# Designing a minibinder against a DUF1059 domain-containing protein

The target was a DUF1059 domain-containing protein from Candidatus Magasanikbacteria bacterium.

Target sequence: MYHLSCKDVSGLSCPYKTDGDSEIEVIDDVKDHVFTKHEDHINTMMDDEEMTEDDLEDKMQMMITMS

Starting binder sequence: SVEERVAREVREKLEEMIEIFEEYGLSEKIERRLRELAREIRAERSILAEALFMAKLALKHMMRSPNVSEEAKRLFEEIYEEMFEIIMAYLAQ

Structure prediction before any mutation:
Amino acid sequence: MYHLSCKDVSGLSCPYKTDGDSEIEVIDDVKDHVFTKHEDHINTMMDDEEMTEDDLEDKMQMMITMS
Amino acid sequence: SVEERVAREVREKLEEMIEIFEEYGLSEKIERRLRELAREIRAERSILAEALFMAKLALKHMMRSPNVSEEAKRLFEEIYEEMFEIIMAYLAQ
């Protein structure tokens, strides 16, 4: 079971997290969440760190935990 | 403690990567972020994962640039892989 949290990706004090059977599933879920609920923040973060969307997905993958 | 050792070893790898990265002036933003991480590094999962992410981003910038020597690319990647192994071994316990 894979787990991913908004807080670990965005740095915000957001309690959103998801669990899933695959890495792609949890990445897509949290990605939809941050671009829906935190669009201005995530775009600013990506510009400040010179990240592409592919880089954001790499970050998400590194923040996944398994149980 | 294991936590203190891991934090020290990761900090040392970040500092080695910063020295190589700054020689080429590829990104002041990434340099700044790497220095911040090196100062704040501790044996906490999200901080260690952030260090891996930022080091990988720096490596991508190195690999893309035609002005970075093959030796610098290889050395940077080797340091990254060493840091990756330290962090993954710690997180797997």

All structures and changes in binding were predicted by computation, and none was confirmed by measurement.

Trial 1. Changing the binder's lysine 29 to aspartate and glutamate 50 to glycine seemed to diminish predicted affinity greatly relative to the starting design. Lys29 had hydrogen-bonded to the backbone of target Asp47 and rested against target Asp48 and Glu50, while the binder's own Glu50 had formed a salt bridge with target Lys59. The variant could not be placed reliably. Aspartate may have been repelled by the acidic patch, and glycine may have loosened helix 3.

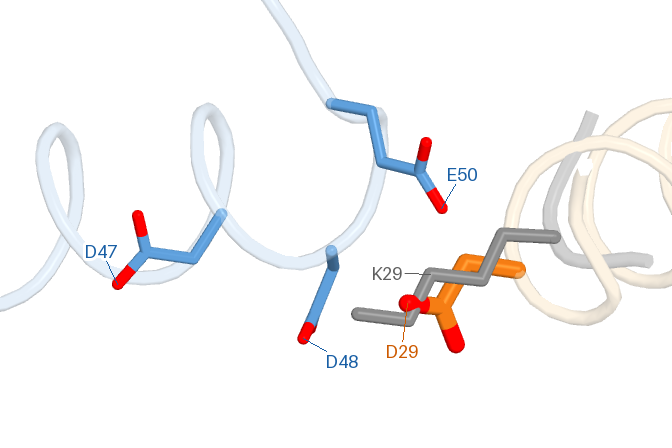
Binder lysine 29 to aspartate, with the old side chain gray, the new one orange, and target Asp47, Asp48 and Glu50 blue. Throughout, dashed lines are the polar contacts of just the one model drawn; the discussion ignores those that don't recur across predictions.

Trial 2. After the replacements serine 27 to lysine, lysine 29 to tyrosine and leucine 57 to tryptophan, the binder was predicted to hold the target far more loosely than the running best. Ser27 had hydrogen-bonded to target Glu50, Lys29 had met the same acidic patch, and Leu57 had lain against target Asp55. Bulkier side chains may have crowded the interface, but no dependable complex emerged to show this.

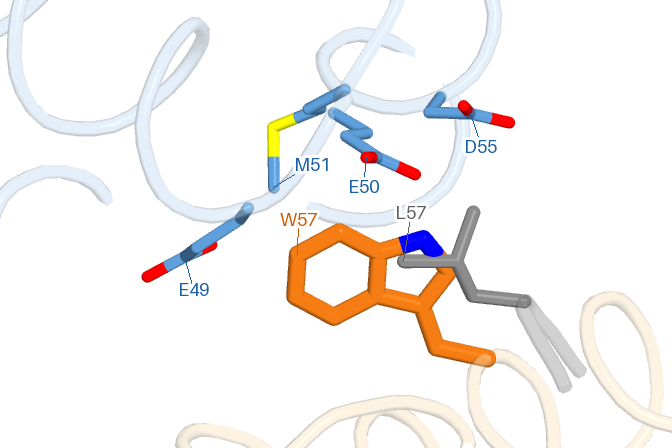
Binder leucine 57 to tryptophan, with target Glu49, Glu50, Met51 and Asp55.

Trial 3. With isoleucine 30 changed to leucine and lysine 56 to tyrosine, computed affinity was on par with the running best. Binder position 30 stayed at the fringe of the interface. Tyr56 traded the lysine's contact with target Met62 for a hydrogen bond to target Asp58, which lost its salt bridge to binder Lys60. Gains and losses apparently balanced, and the starting design was retained.

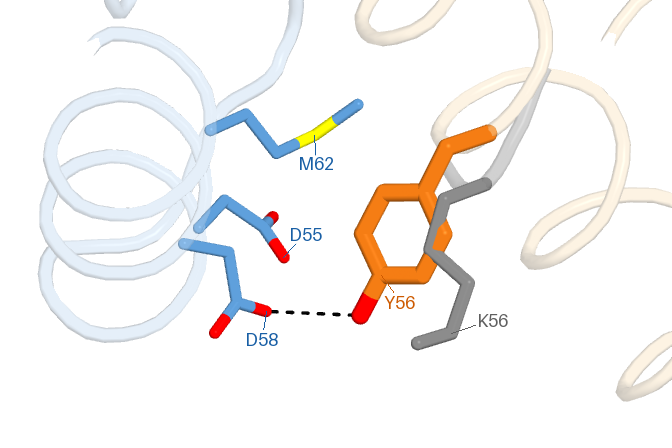
Binder lysine 56 to tyrosine, with target Asp55, Asp58 and Met62.

Trial 4. The replacements isoleucine 30 to tyrosine and lysine 60 to serine gave a large predicted loss of affinity. No trustworthy binding arrangement was found. Binder Lys60 had paired with target Asp55 and Asp58, salt bridges that a short, neutral serine could not supply, although the tyrosine may also have contributed.

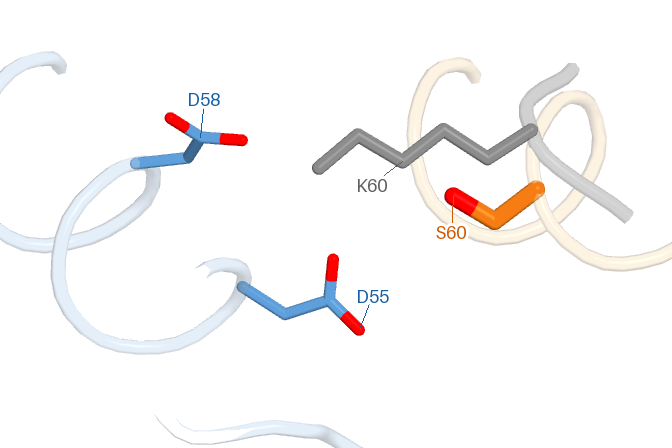
Binder lysine 60 to serine, with target Asp55 and Asp58.

Trial 5. Changing arginine 45 to histidine and leucine 52 to alanine appeared to enhance modelled affinity, and this variant became the running best. Binder His45 kept the arginine's contact with target Thr65 and added one with Met63. Ala52, like the leucine, only grazed target Met62, but binder Ala49 now settled against that methionine. Binder Lys56 also gained a salt bridge to target Asp58, and binder His61 a hydrogen bond to target Glu50. A smaller residue 52 may have let helix 3 sit closer, though neither replacement was tested alone.

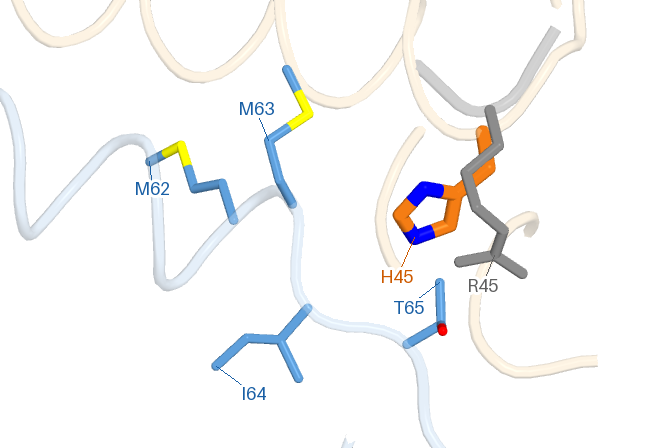
Binder arginine 45 to histidine, with target Met62, Met63, Ile64 and Thr65.

Trial 6. After lysine 29 was changed to tyrosine and isoleucine 30 to lysine, the binder was expected to hold on about as tightly as the running best. Tyr29 left target Asp48 and hydrogen-bonded to Glu49. Lys30, unlike the marginal isoleucine, bonded to the backbone of target Glu49 and formed a salt bridge with target Glu50. Binder Ser27 and Arg33 lost their polar contacts with this same pair, so the patch seemingly just exchanged partners. Neither replacement was kept.

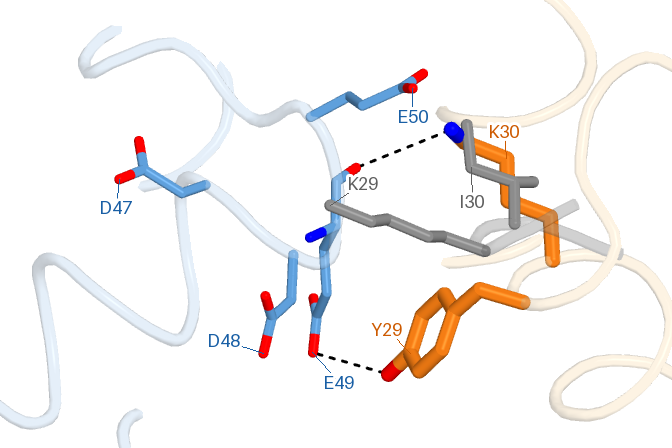
Binder lysine 29 to tyrosine and isoleucine 30 to lysine, with target Asp47, Asp48, Glu49 and Glu50.

Trial 7. With isoleucine 41 changed to proline and lysine 56 to leucine, affinity in silico roughly matched the running best, which stayed in place. Binder position 41 lay in a loop and made no lasting target contact in either form. Leu56 gave up the salt bridge to target Asp58 but leaned on both Asp58 and Met62, suggesting that packing could substitute for charge here.

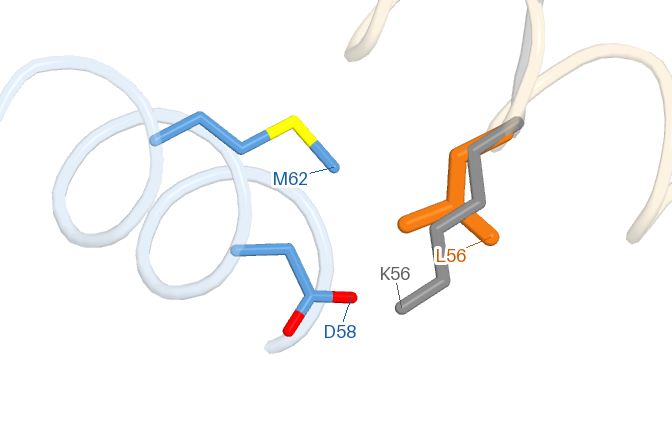
Binder lysine 56 to leucine, with target Asp58 and Met62.

Trial 8. The replacements glutamate 50 to aspartate, alanine 55 to glycine and serine 69 to proline gave a predicted affinity gain, and all were carried forward. Binder Asp50 still touched target Met63 and lost the salt bridge to Lys59, but it no longer sat close to the negative charge of target Glu49. Relief of that repulsion was a plausible cause. Binder positions 55 and 69 made no persistent target contacts, though indirect effects remained possible.

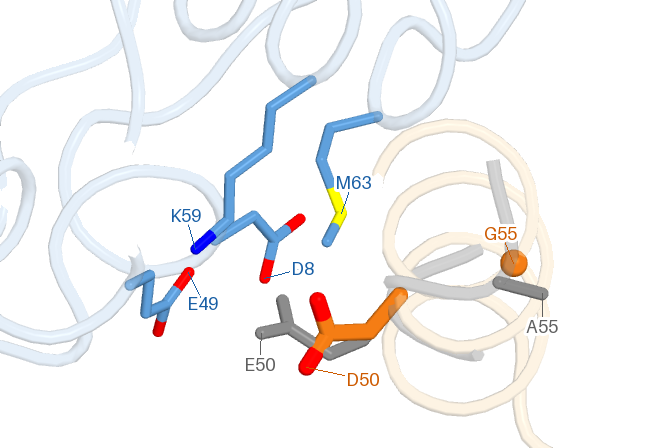
Binder glutamate 50 to aspartate and alanine 55 to glycine, with target Asp8, Glu49, Lys59 and Met63.

Trial 9. Changing phenylalanine 53 to leucine and methionine 54 to asparagine seemed to reduce predicted affinity sharply. Binder Phe53 had nestled among target Met51, Asp55, Asp58 and Lys59, whereas Met54 had only brushed target Glu49. The variant's position on the target was uncertain, but leucine may have been too small to replace the broad aromatic ring.

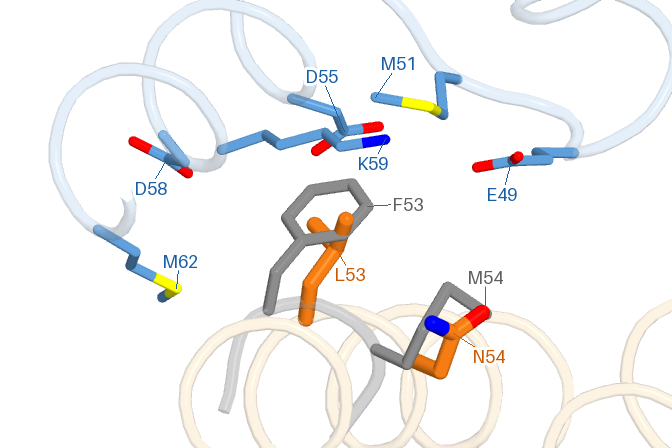
Binder phenylalanine 53 to leucine and methionine 54 to asparagine, with target Glu49, Met51, Asp55, Asp58, Lys59 and Met62.

Trial 10. After lysine 56 was changed to tyrosine and tyrosine 80 to aspartate, the binder was predicted to hold on much more loosely, and no reliable complex was obtained. Lys56 had paired with target Asp58, while Tyr80 had scarcely reached target Met62. Because Tyr56 was tolerated in trial 3, albeit in an earlier design, suspicion fell on Asp80, whose charge may have disturbed the binder's own packing.

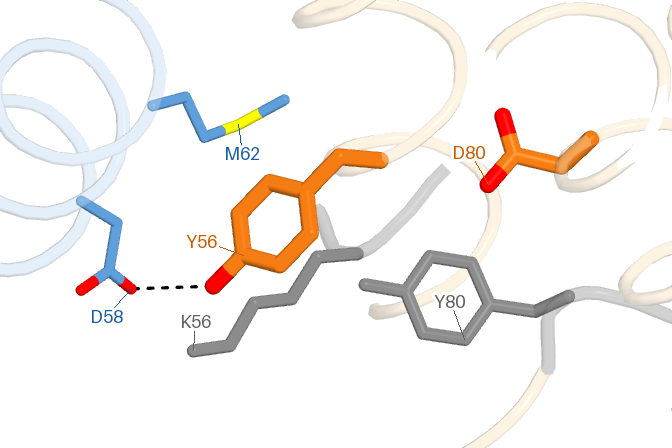
Binder lysine 56 to tyrosine and tyrosine 80 to aspartate, with target Asp58 and Met62.

Trial 11. With alanine 49 changed to phenylalanine and phenylalanine 53 to tryptophan, computed affinity declined steeply. Binder Trp53 kept the old ring's partners and added a hydrogen bond to target Glu49, while Phe49 exchanged target Met62 for Asp8. Contacts were gained elsewhere too, but binder His45 parted from target Thr65 and binder Asp50 from target Met63. The larger rings may have displaced this end of helix 3.

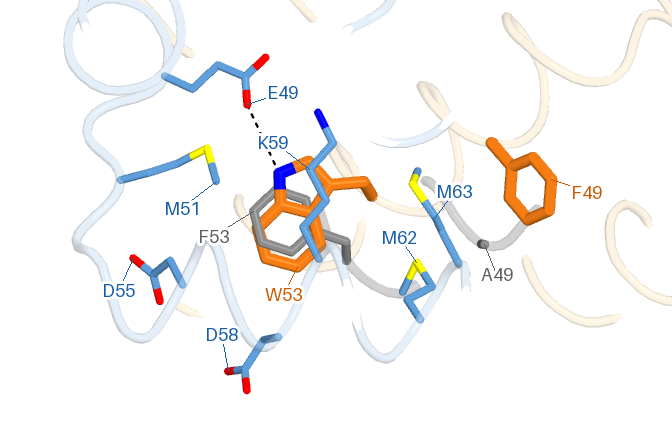
Binder phenylalanine 53 to tryptophan and alanine 49 to phenylalanine, with target Glu49, Met51, Asp55, Asp58, Lys59, Met62 and Met63.

Trial 12. The replacements histidine 45 to glutamate, lysine 56 to histidine and tyrosine 80 to methionine produced a large predicted loss of affinity. Binder Glu45 lost target Met63 and only skimmed Thr65. His56 offered target Asp58 a hydrogen bond in place of a salt bridge, and Met80 made no steady target contact. Poorer packing and a more negative charge facing an acidic surface could both have mattered.

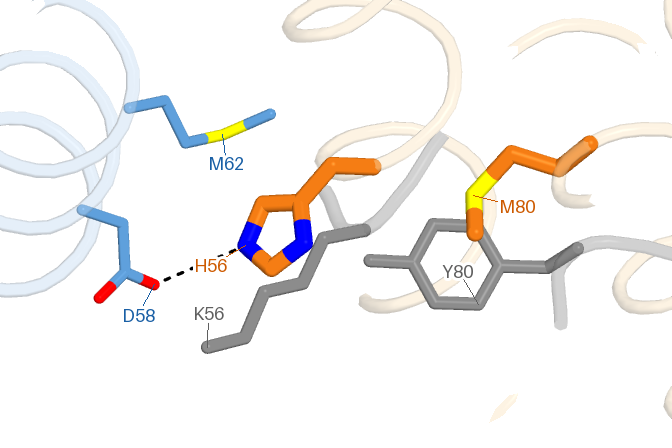
Binder lysine 56 to histidine and tyrosine 80 to methionine, with target Asp58 and Met62.

Trial 13. Changing serine 46 to glutamine, alanine 52 to aspartate and tyrosine 80 to glutamate appeared to diminish modelled affinity severely. Binder Ser46 had lightly touched target Asp8 and Met63, and the other two residues had grazed Met62. The variant found no convincing placement, perhaps because two new carboxylates suited those nonpolar surroundings poorly.

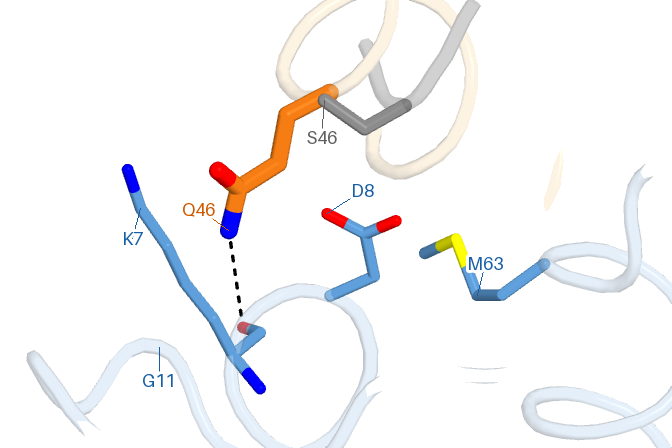
Binder serine 46 to glutamine, with target Lys7, Asp8, Gly11 and Met63.

Trial 14. After isoleucine 30 was changed to asparagine and alanine 52 to leucine, the binder was expected to hold on more loosely than the running best. Leu52 made fuller contact with target Met62, but Asn30 lost the isoleucine's faint contacts, and binder Lys29 traded its bond to the backbone of target Asp47 for a salt bridge to Asp48. Together with trial 5, this hinted that alanine suited position 52 better, although neither trial isolated it.

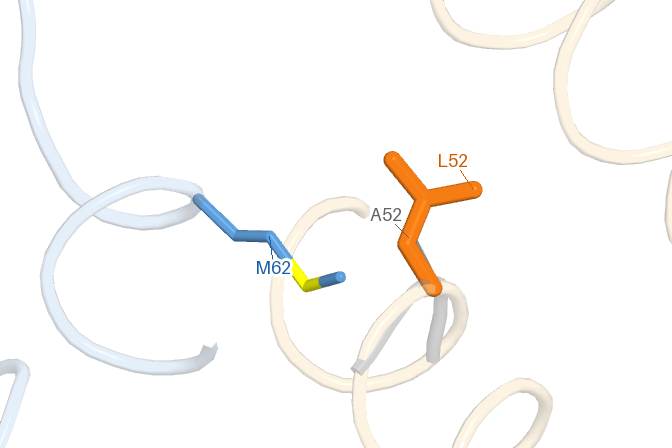
Binder alanine 52 to leucine, with target Met62.

Trial 15. The replacements serine 46 to asparagine and lysine 60 to tyrosine led to a large drop in predicted affinity, with no well-defined complex. As in trial 4, the binder had lost the lysine that paired with target Asp55 and Asp58. This strengthened the case for a positive charge there without excluding an effect of Asn46.

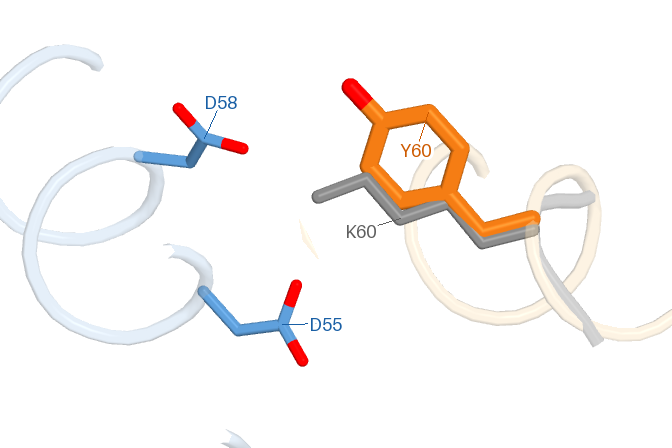
Binder lysine 60 to tyrosine, with target Asp55 and Asp58.

Trial 16. Changing serine 46 to alanine and methionine 62 to valine seemed to enhance predicted affinity, giving a new running best. Binder Ala46 rested against target Asp8, which the serine had hardly reached, while Val62, like its predecessor, made no lasting target contact. Binder Asp50 gained a salt bridge to target Lys59, although binder Lys60 lost its bridge to target Asp58. Alanine may have helped through close fit and its preference for helices, but an indirect contribution from valine was also possible.

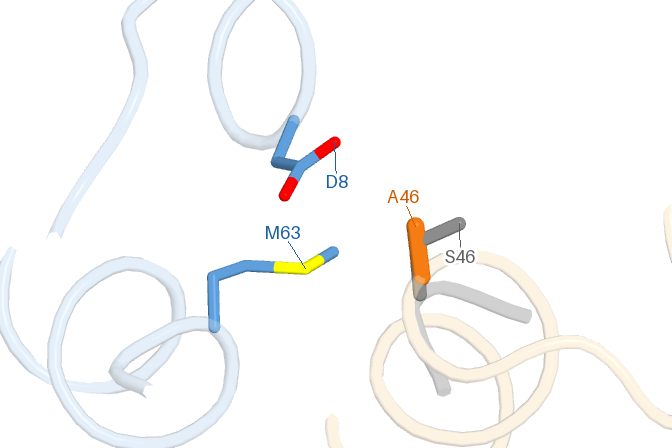
Binder serine 46 to alanine, with target Asp8 and Met63.

Trial 17. With arginine 32 changed to isoleucine, aspartate 50 to glutamate and phenylalanine 53 to histidine, affinity in silico declined relative to the running best. Binder His53 hydrogen-bonded to target Glu49 but lost the ring's contacts with Asp55, Asp58 and Met62. Binder Glu50 again brought negative charge near target Glu49, and binder position 32 remained uninvolved. Reduced packing and renewed repulsion were both plausible causes.

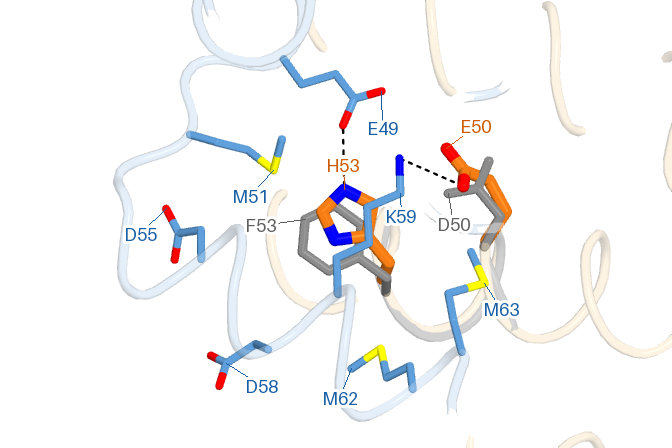
Binder phenylalanine 53 to histidine and aspartate 50 to glutamate, with target Glu49, Met51, Asp55, Asp58, Lys59, Met62 and Met63.

The best design overall came from trial 16 and combined the replacements of trials 5, 8 and 16. It was predicted to bind far better than the starting design, with a confidently modelled interface.

Final binder sequence: SVEERVAREVREKLEEMIEIFEEYGLSEKIERRLRELAREIRAEHAILADAAFMGKLALKHVMRSPNVPEEAKRLFEEIYEEMFEIIMAYLAQ

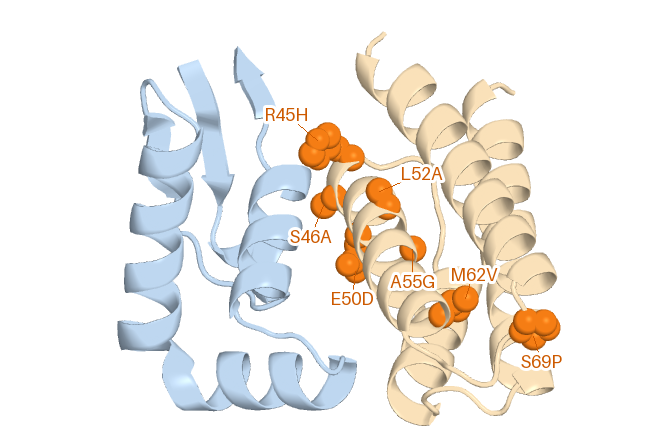
The final complex, with the target pale blue, the binder pale orange and the side chains that differ from the start as orange spheres.

Against this target, the predictions favored an interface built on binder helix 3, with phenylalanine at position 53 lying among target Met51, Asp55, Asp58, Lys59 and Met62. Around it they favored small alanines at binder positions 46, 49 and 52, histidine at 45 against target Met63 and Thr65, and a short aspartate at 50 that reached target Lys59 while avoiding Glu49. The target's acidic residues were met by positive or hydrogen-bonding binder side chains: Lys60 at Asp55, the more replaceable Lys56 at Asp58, and Ser27, Lys29 and Arg33 along the stretch from Asp47 to Glu50.

Because replacements always came in groups, these preferences remained inferences. The predictions disfavored binders that replaced Phe53, Lys60 or Tyr80, enlarged residue 46, 49 or 52, or carried an acidic side chain at position 29, 45 or 52.